Interviewer: What is the target?

Designer: A cupin from Streptomyces, possibly a single domain of the protein.

Interviewer: The target sequence is: MTTPAHSPADESADVVSLDVLAQRLLSEAQASTAGRAGRTVAALPGLRATLIALHAGQELAEHQAPGAALLGCLTGWVRLATAEQEWALHQRTLIPIPPEPHRLIADTPAVVMLIVRLT

The starting 65-residue minibinder is: DEEIERAAREFLRERFGEKADAILANANVISDEGLDGPRTVMYLTKYGQFAVDIDTKKVYPLHIR

Folding the sequences together gives this model.
């Protein structure tokens, strides 16, 4: 659909129903070969928020964040792990992502929000 | 699949040169079915994230250095 009616300037941020989107993303992750599904929920200059759904046992493999980053858990249980430490996050928790290499493991079907600021 | 990965590699090579293969190899791959936008494959890398349109192979440099 190439209709231009959906080029809303982006003046007022659309309210995102995180619960609704999280449920949809969990279904998409279940259908995905990699067991992961995502969606941008906010994009601002230098700042981006992405929801990521993982089915149980799936993970984001070890990597470094490209800048300052926060990880929020919206549903389920995940663990954020570095070489030295591990943090458990249940729903409605938030953690600054450490600057060193880390991985994210879903102990249950889970949805997280990744917020990244590029410098 | 093969064309998507080629588009991702070419985008990374143009931007990061010889690091492209390593960046792609270490990227986390995430599907994005889209709501009113294109269906894409999203790549999370240590330099940021970008996406490749499944149908057109267009690359969106979403939030990447």
């Amino acid at each position: 659909m190439t209709t231009p009616a959906h080029s809303p300037a982006d003046e007022s941020a659309d309210v995102v129903s995180l619960d609704v989107l999280a449920q949809r993303l969990l279904s998409e992750a279940q259908a995905s070969t990699a067991g992961r599904a995502g969606r941008t929920v906010a994009a601002l200059p230098g700042l981006r928020a992405t929801l990521i759904a993982l089915h149980a046992g799936q993970e984001l493999a070890e990597h470094q964040a490209p800048g300052a980053a926060l990880l929020g858990c919206l549903t389920g249980w995940v663990r954020l792990a570095t070489a030295e430490q591990e943090w458990a996050l249940h729903q409605r928790t938030l953690i600054p992502i450490p600057p060193e290499p880390h991985r994210l493991i879903a102990d249950t079907p889970a949805v997280v929000m990744l917020i990244v600021r590029l410098t | 699949d093969e064309e998507i990965e080629r588009a991702a590699r070419e985008f990374l090579r143009e931007r990061f040169g010889e690091k492209a293969d390593a960046i792609l190899a270490n990227a986390n791959v995430i599907s994005d079915e889209g709501l009113d936008g294109p269906r894409t494959v999203m790549y999370l890398t240590k330099y940021g994230q970008f996406a490749v349109d499944i149908d057109t192979k267009k690359v969106y440099p979403l939030h990447i250095r």

Where does it sit?

Designer: Its first strand runs along target R36 to R39, and its fourth lies near target R48, V116 and L118. All structures and effects on binding here are computed, not measured.

Interviewer: The first mutation is H63Q, in binder strand 4, where histidine rests against target G46 to R48, V116 and L118. Better, worse or the same?

Designer: Predicted better, so it becomes the template. The binder shifts, and glutamine hydrogen-bonds to the target backbone at G67, A68 and R117. Its flexible amide probably suits that exposed backbone.

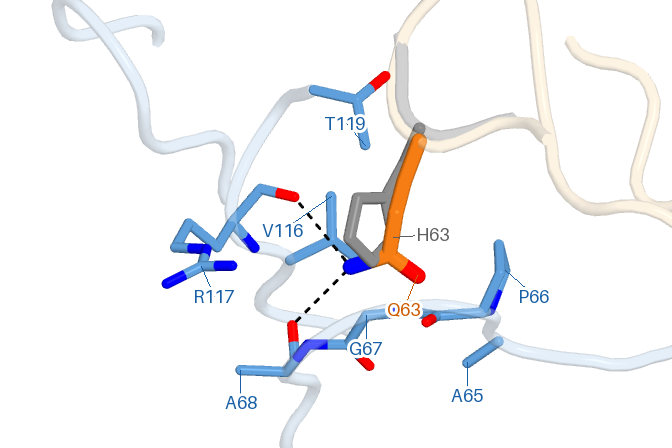
H63Q near target G67, A68 and R117, with the old binder overlaid on the new pose; old side chain gray, new orange, target blue. In every panel, a dashed line is a polar contact in that particular model; the description keeps to bonds found in a majority of the models.

Interviewer: In strand 1, D32 touches target G38 and R39 and hydrogen-bonds to T40. Keep D32H or drop it?

Designer: Drop it; predicted binding suffers greatly. No reliable placement emerges, so the cause is unclear.

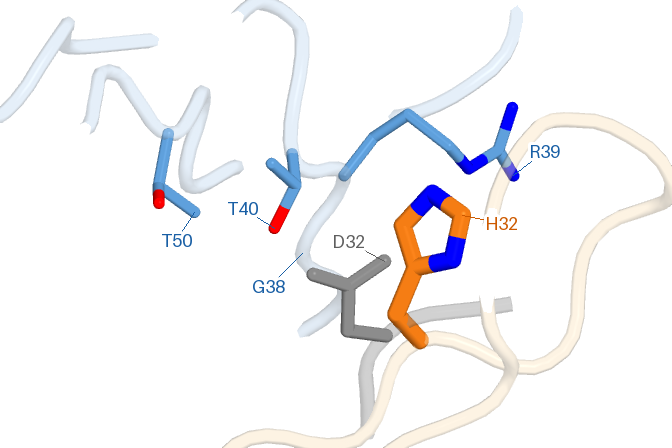
D32H overlaid on the earlier pose, near target G38 to T40.

Interviewer: Should V29E+Q63L+R65T be avoided? V29's backbone bonds to target R36, Q63 has its new bonds, and R65 touches target P66.

Designer: Not necessarily; it's predicted about neutral, and the template stays. The binder shifts, E29 keeps the backbone bond, and L63 and T65 meet target L118. A new salt bridge from D32 to target R39 may help offset glutamine's lost bonds.

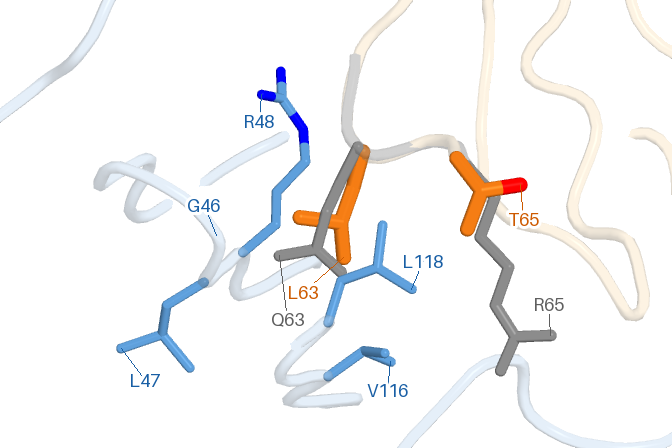
Q63L and R65T near target R48, V116 and L118, old binder overlaid.

Interviewer: Does S31P+D32H+M42L keep, gain or lose binding? S31's backbone pairs with target G38, D32 bonds to target T40, and strand 2's M42 touches target T50 and I52.

Designer: It's expected to keep it, leaving the template unchanged. Proline preserves the pairing, histidine bonds to target G38, and leucine makes only faint contact. Something in this combination apparently accommodates histidine.

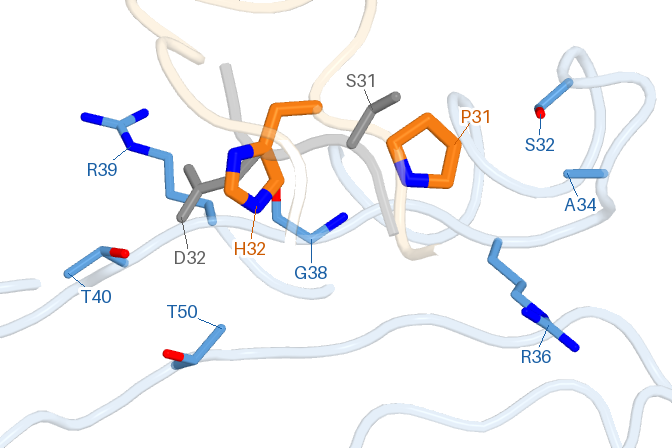
D32H and S31P near target A34, R36 and G38.

Interviewer: How does D32K+I64T compare? D32 holds target T40, while I64 grazes target P66 and T119.

Designer: Far worse in prediction, with no dependable arrangement. Lysine beside target R39 could be repelled, but neither mutation is isolated.

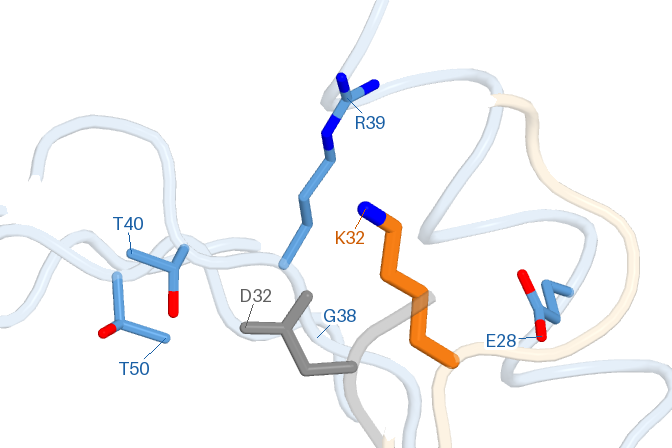
D32K near target E28, R39 and T40.

Interviewer: Would you keep S31P+A51L? S31 pairs with target G38, and strand 3's A51 has no lasting contact.

Designer: Keep it as the template; predicted binding improves. Leucine reaches target R48, and proline retains the pairing, perhaps stiffening the strand. Either could be responsible.

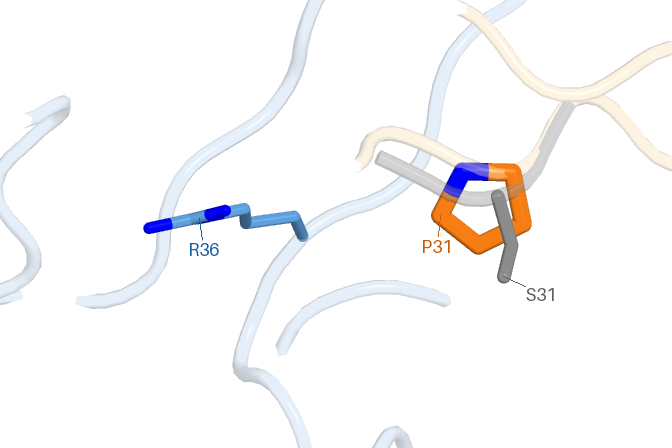
S31P beside target R36.

Interviewer: Strand 3's Q49 only brushes target Q64 to P66 and V116. Should Q49L be avoided?

Designer: Yes, predicted binding drops sharply. The binder docks differently, with leucine against target I52 and L114. That greasy contact may favor a poorer arrangement.

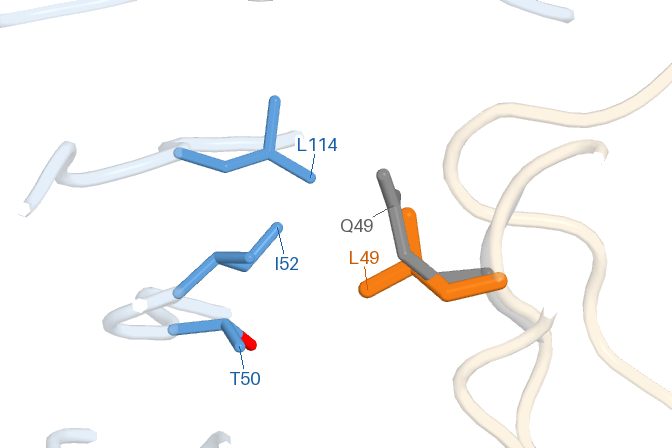
Q49L near target I52 and L114, old binder overlaid.

Interviewer: What is expected of E33A+Q63T? E33 skims target G38, and Q63 bonds to target A68 and R117.

Designer: A large loss. A33 pairs with target G38, but threonine touches only target V116, probably being too short for glutamine's bonds. E33A may contribute too.

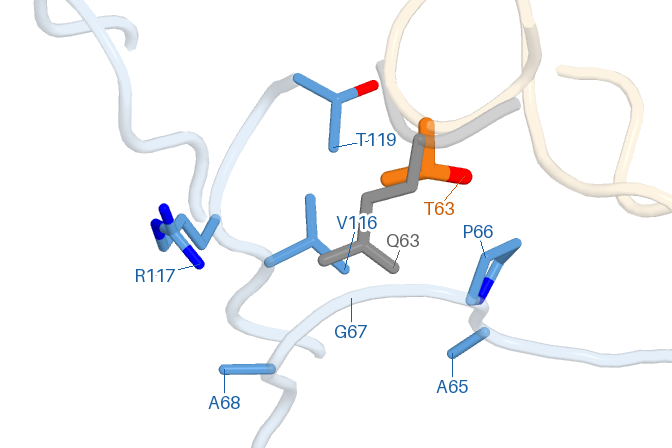
Q63T near target A68, V116 and R117.

Interviewer: Is D32E+L62K better or worse? D32 bonds to target T40; L62 lies against target R48, V116 and L118 and pairs with T119.

Designer: Predicted far worse. Glutamate loses the T40 bonds, and lysine makes no steady contact, plausibly a poor fit beside arginine and nonpolar side chains.

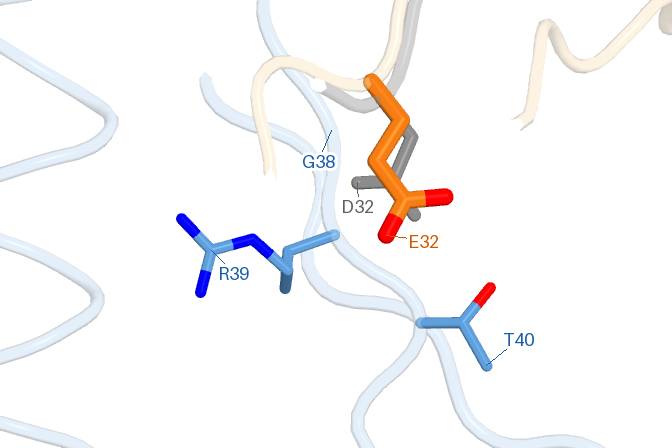
D32E near target G38 to T40.

Interviewer: Loop residue K46 lightly touches target E62 to Q64. Keep K46R or drop it?

Designer: Either way; predicted binding hardly shifts, and the template stays. Arginine forms a salt bridge with target E62, perhaps too exposed to add much.

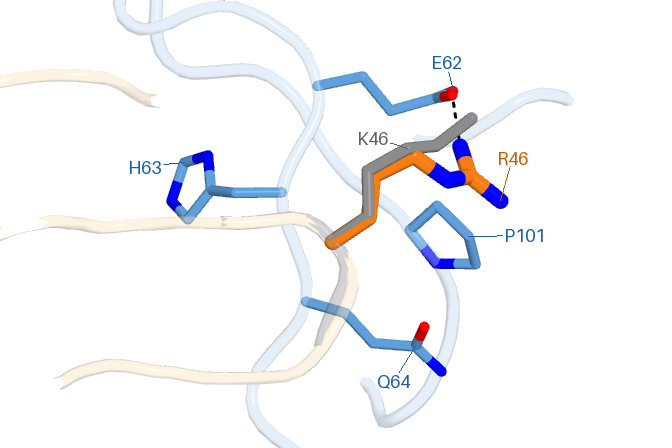
K46R near target E62 to Q64.

Interviewer: Should G34K+D36G+Q63L be avoided? G34 and D36 graze target R39, and Q63 bonds to target backbone.

Designer: Yes, modelled binding falls steeply. The binder sits differently, with leucine against target H63, A65 and V116, while K34 and G36 contribute little contact. Q63L was tolerated in other company, so it can't take all the blame.

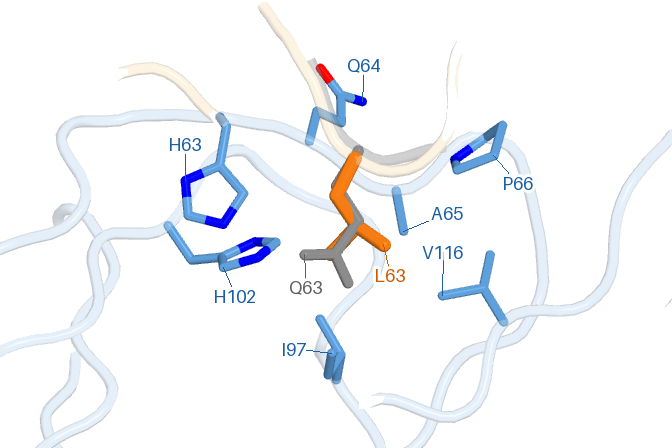
Q63L near target H63, A65 and V116, old binder overlaid.

Interviewer: D32P+Q63H replaces the residues bonding to target T40, A68 and R117. Gain or loss?

Designer: A large predicted loss. Proline only grazes target G38, and histidine bonds to target G67 instead. Disturbing both bonding sites is the likely cost.

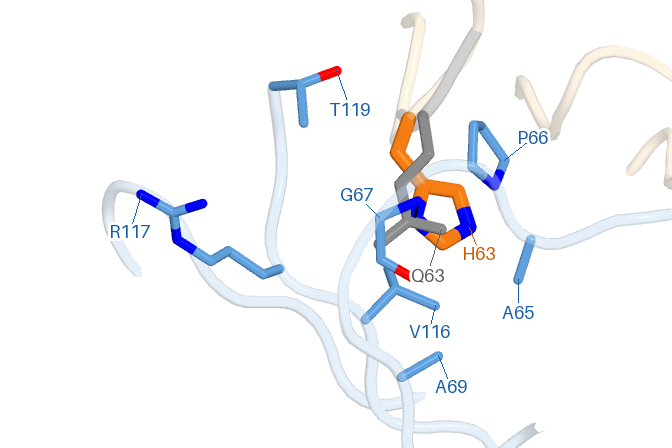
Q63H near target P66, G67 and V116.

Interviewer: How does D32H alone compare on this template, where aspartate still bonds to target T40?

Designer: About the same in prediction, so it isn't adopted. Histidine keeps those bonds. Both designs tolerating it contain P31, which suggests that neighbor helps.

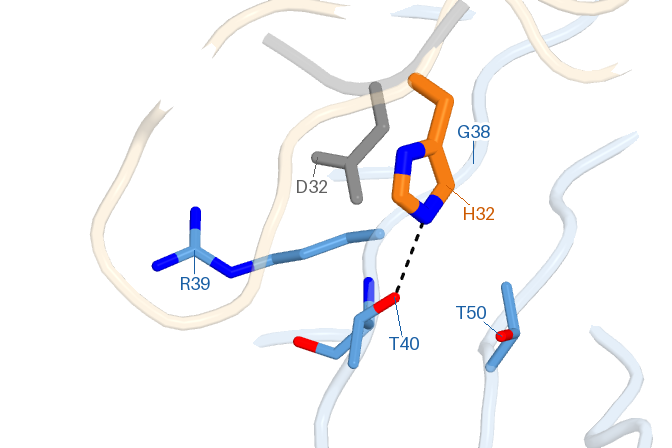
D32H near target G38 to T40.

Interviewer: Would you keep D32H+P38R+K46R? D32 bonds to target T40, strand 2's P38 makes no steady contact, and K46 brushes target E62.

Designer: Keep it; predicted binding improves, giving a new template. H32 holds target T40, R46 forms a salt bridge with target E62, and R38 finds no steady partner. D32H and K46R were each neutral alone, so the gain may come from P38R or the combination; the contacts don't settle it.

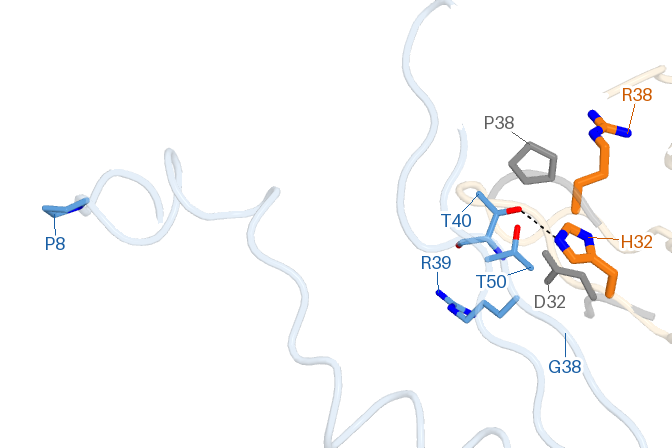
D32H and P38R, with target P8 and G38 to T40.

Interviewer: Should I30F+L44S+Q49I be avoided? I30 nestles against target R36, A37, I52 and L60, L44 against target H63, and Q49 against target V116.

Designer: Yes, predicted binding drops heavily. Phenylalanine trades target L60 for G38, serine scarcely reaches target H63, and isoleucine loses contact. The lost packing probably adds up.

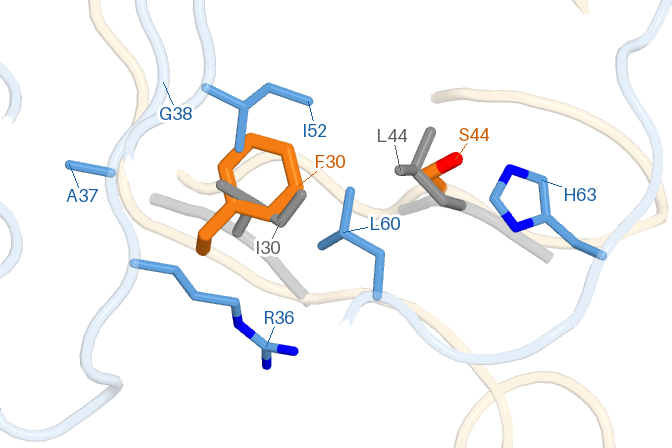
I30F and L44S near target I52, L60 and H63.

Interviewer: I64's backbone bonds to target T119. Does I64Q keep, gain or lose binding?

Designer: It's expected to lose a lot. The bond disappears, and glutamine just brushes target L118. Isoleucine's preference for strands may have held the backbone in position.

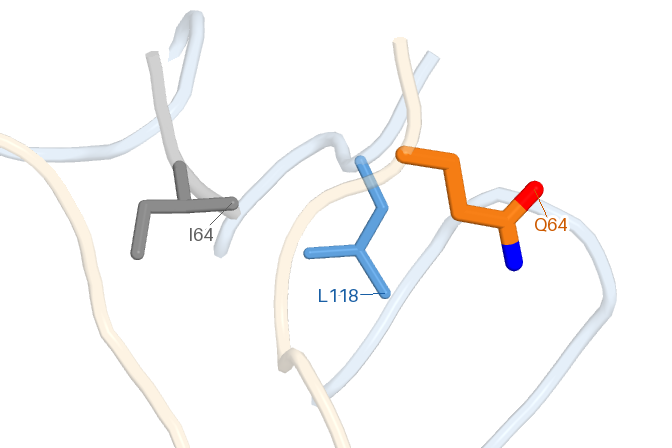
I64Q near target L118, old binder overlaid.

Interviewer: Is V29L+L51F+L62K better or worse? V29 bonds to target R36, L51 grazes target R48, and L62 contacts target R48, L118 and T119.

Designer: Predicted worse. L29 keeps the bond and F51 leans on target R48, but K62 again disengages, making it the likeliest cause.

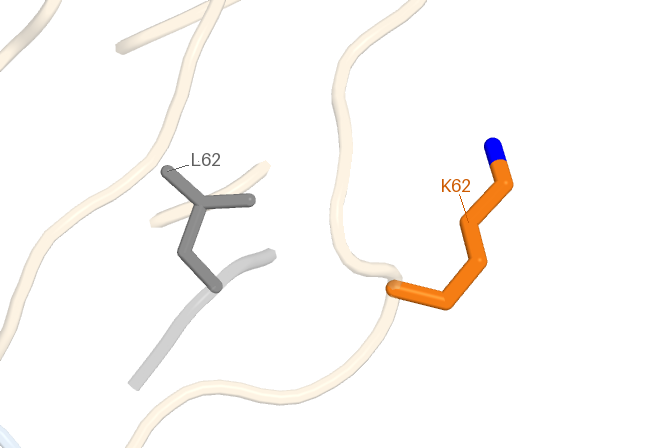
L62K, old binder overlaid, with no target residue close enough to draw.

Interviewer: N28, in strand 1, touches target L60 and bonds to A61's backbone. Keep N28Y or drop it?

Designer: Drop it; predicted binding suffers badly. Tyrosine adds contact with target R36 and E59 but loses the bond, suggesting a small polar side chain fits better.

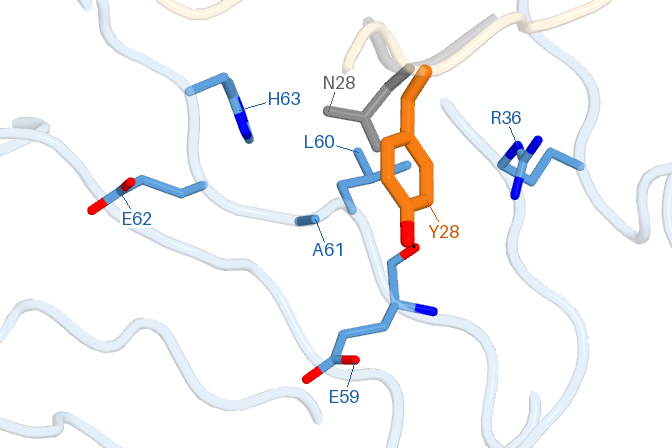
N28Y near target R36 and E59 to A61.

Interviewer: H32 bonds to target T40. Should H32F be avoided?

Designer: Yes, predicted binding drops. The ring reaches target T50 and I52, but phenylalanine's side chain cannot hydrogen-bond, and packing apparently doesn't compensate.

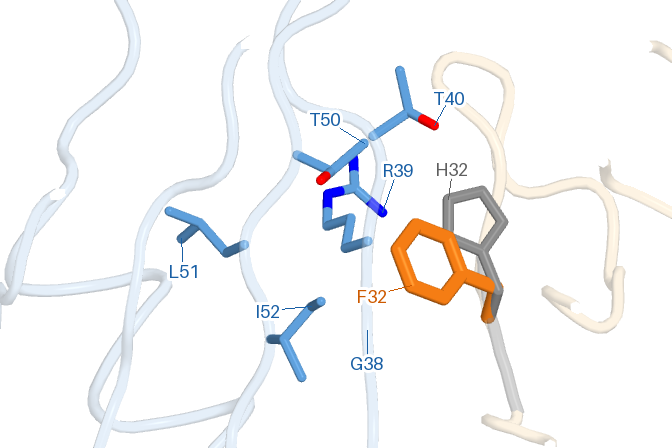
H32F near target T40, T50 and I52.

Interviewer: Which design is best overall?

Designer: H63Q+S31P+A51L+D32H+P38R+K46R, predicted to bind far better than the start, with a confidently modelled interface.

Its sequence is: DEEIERAAREFLRERFGEKADAILANANVIPHEGLDGRRTVMYLTRYGQFLVDIDTKKVYPLQIR

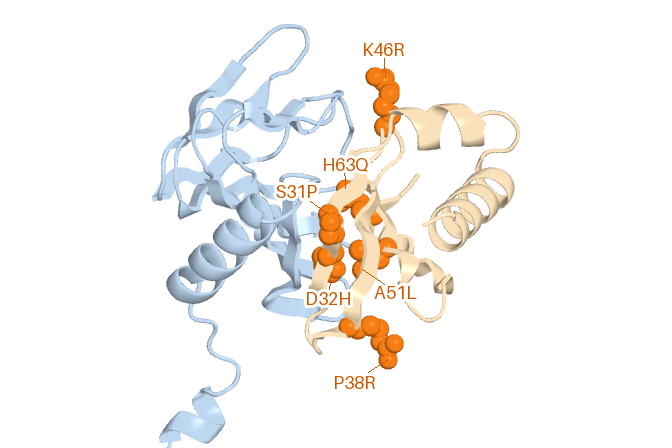
The final complex, target pale blue and binder pale orange, with changed side chains as orange spheres.

Interviewer: What does this target want from a binder?

Designer: The predictions favor two strands held by backbone hydrogen bonds. In strand 1, binder positions 29, 31 and 33 bond along target R36 to T40. That strand does best with a small amide at 28, nonpolar I30, and histidine or aspartate at 32 to bond with target T40, histidine only alongside P31. In strand 4, the predictions favor leucine at 62, glutamine reaching target backbone at 63, and isoleucine at 64. Between them, Q49 is worth retaining.

They disfavor aromatic replacements for the hydrogen-bonding side chains at 28 and 32, leucine at 49, glutamine at 64 and, though only seen in combinations, lysine at 62. Extra contact alone is no guarantee of better predicted binding.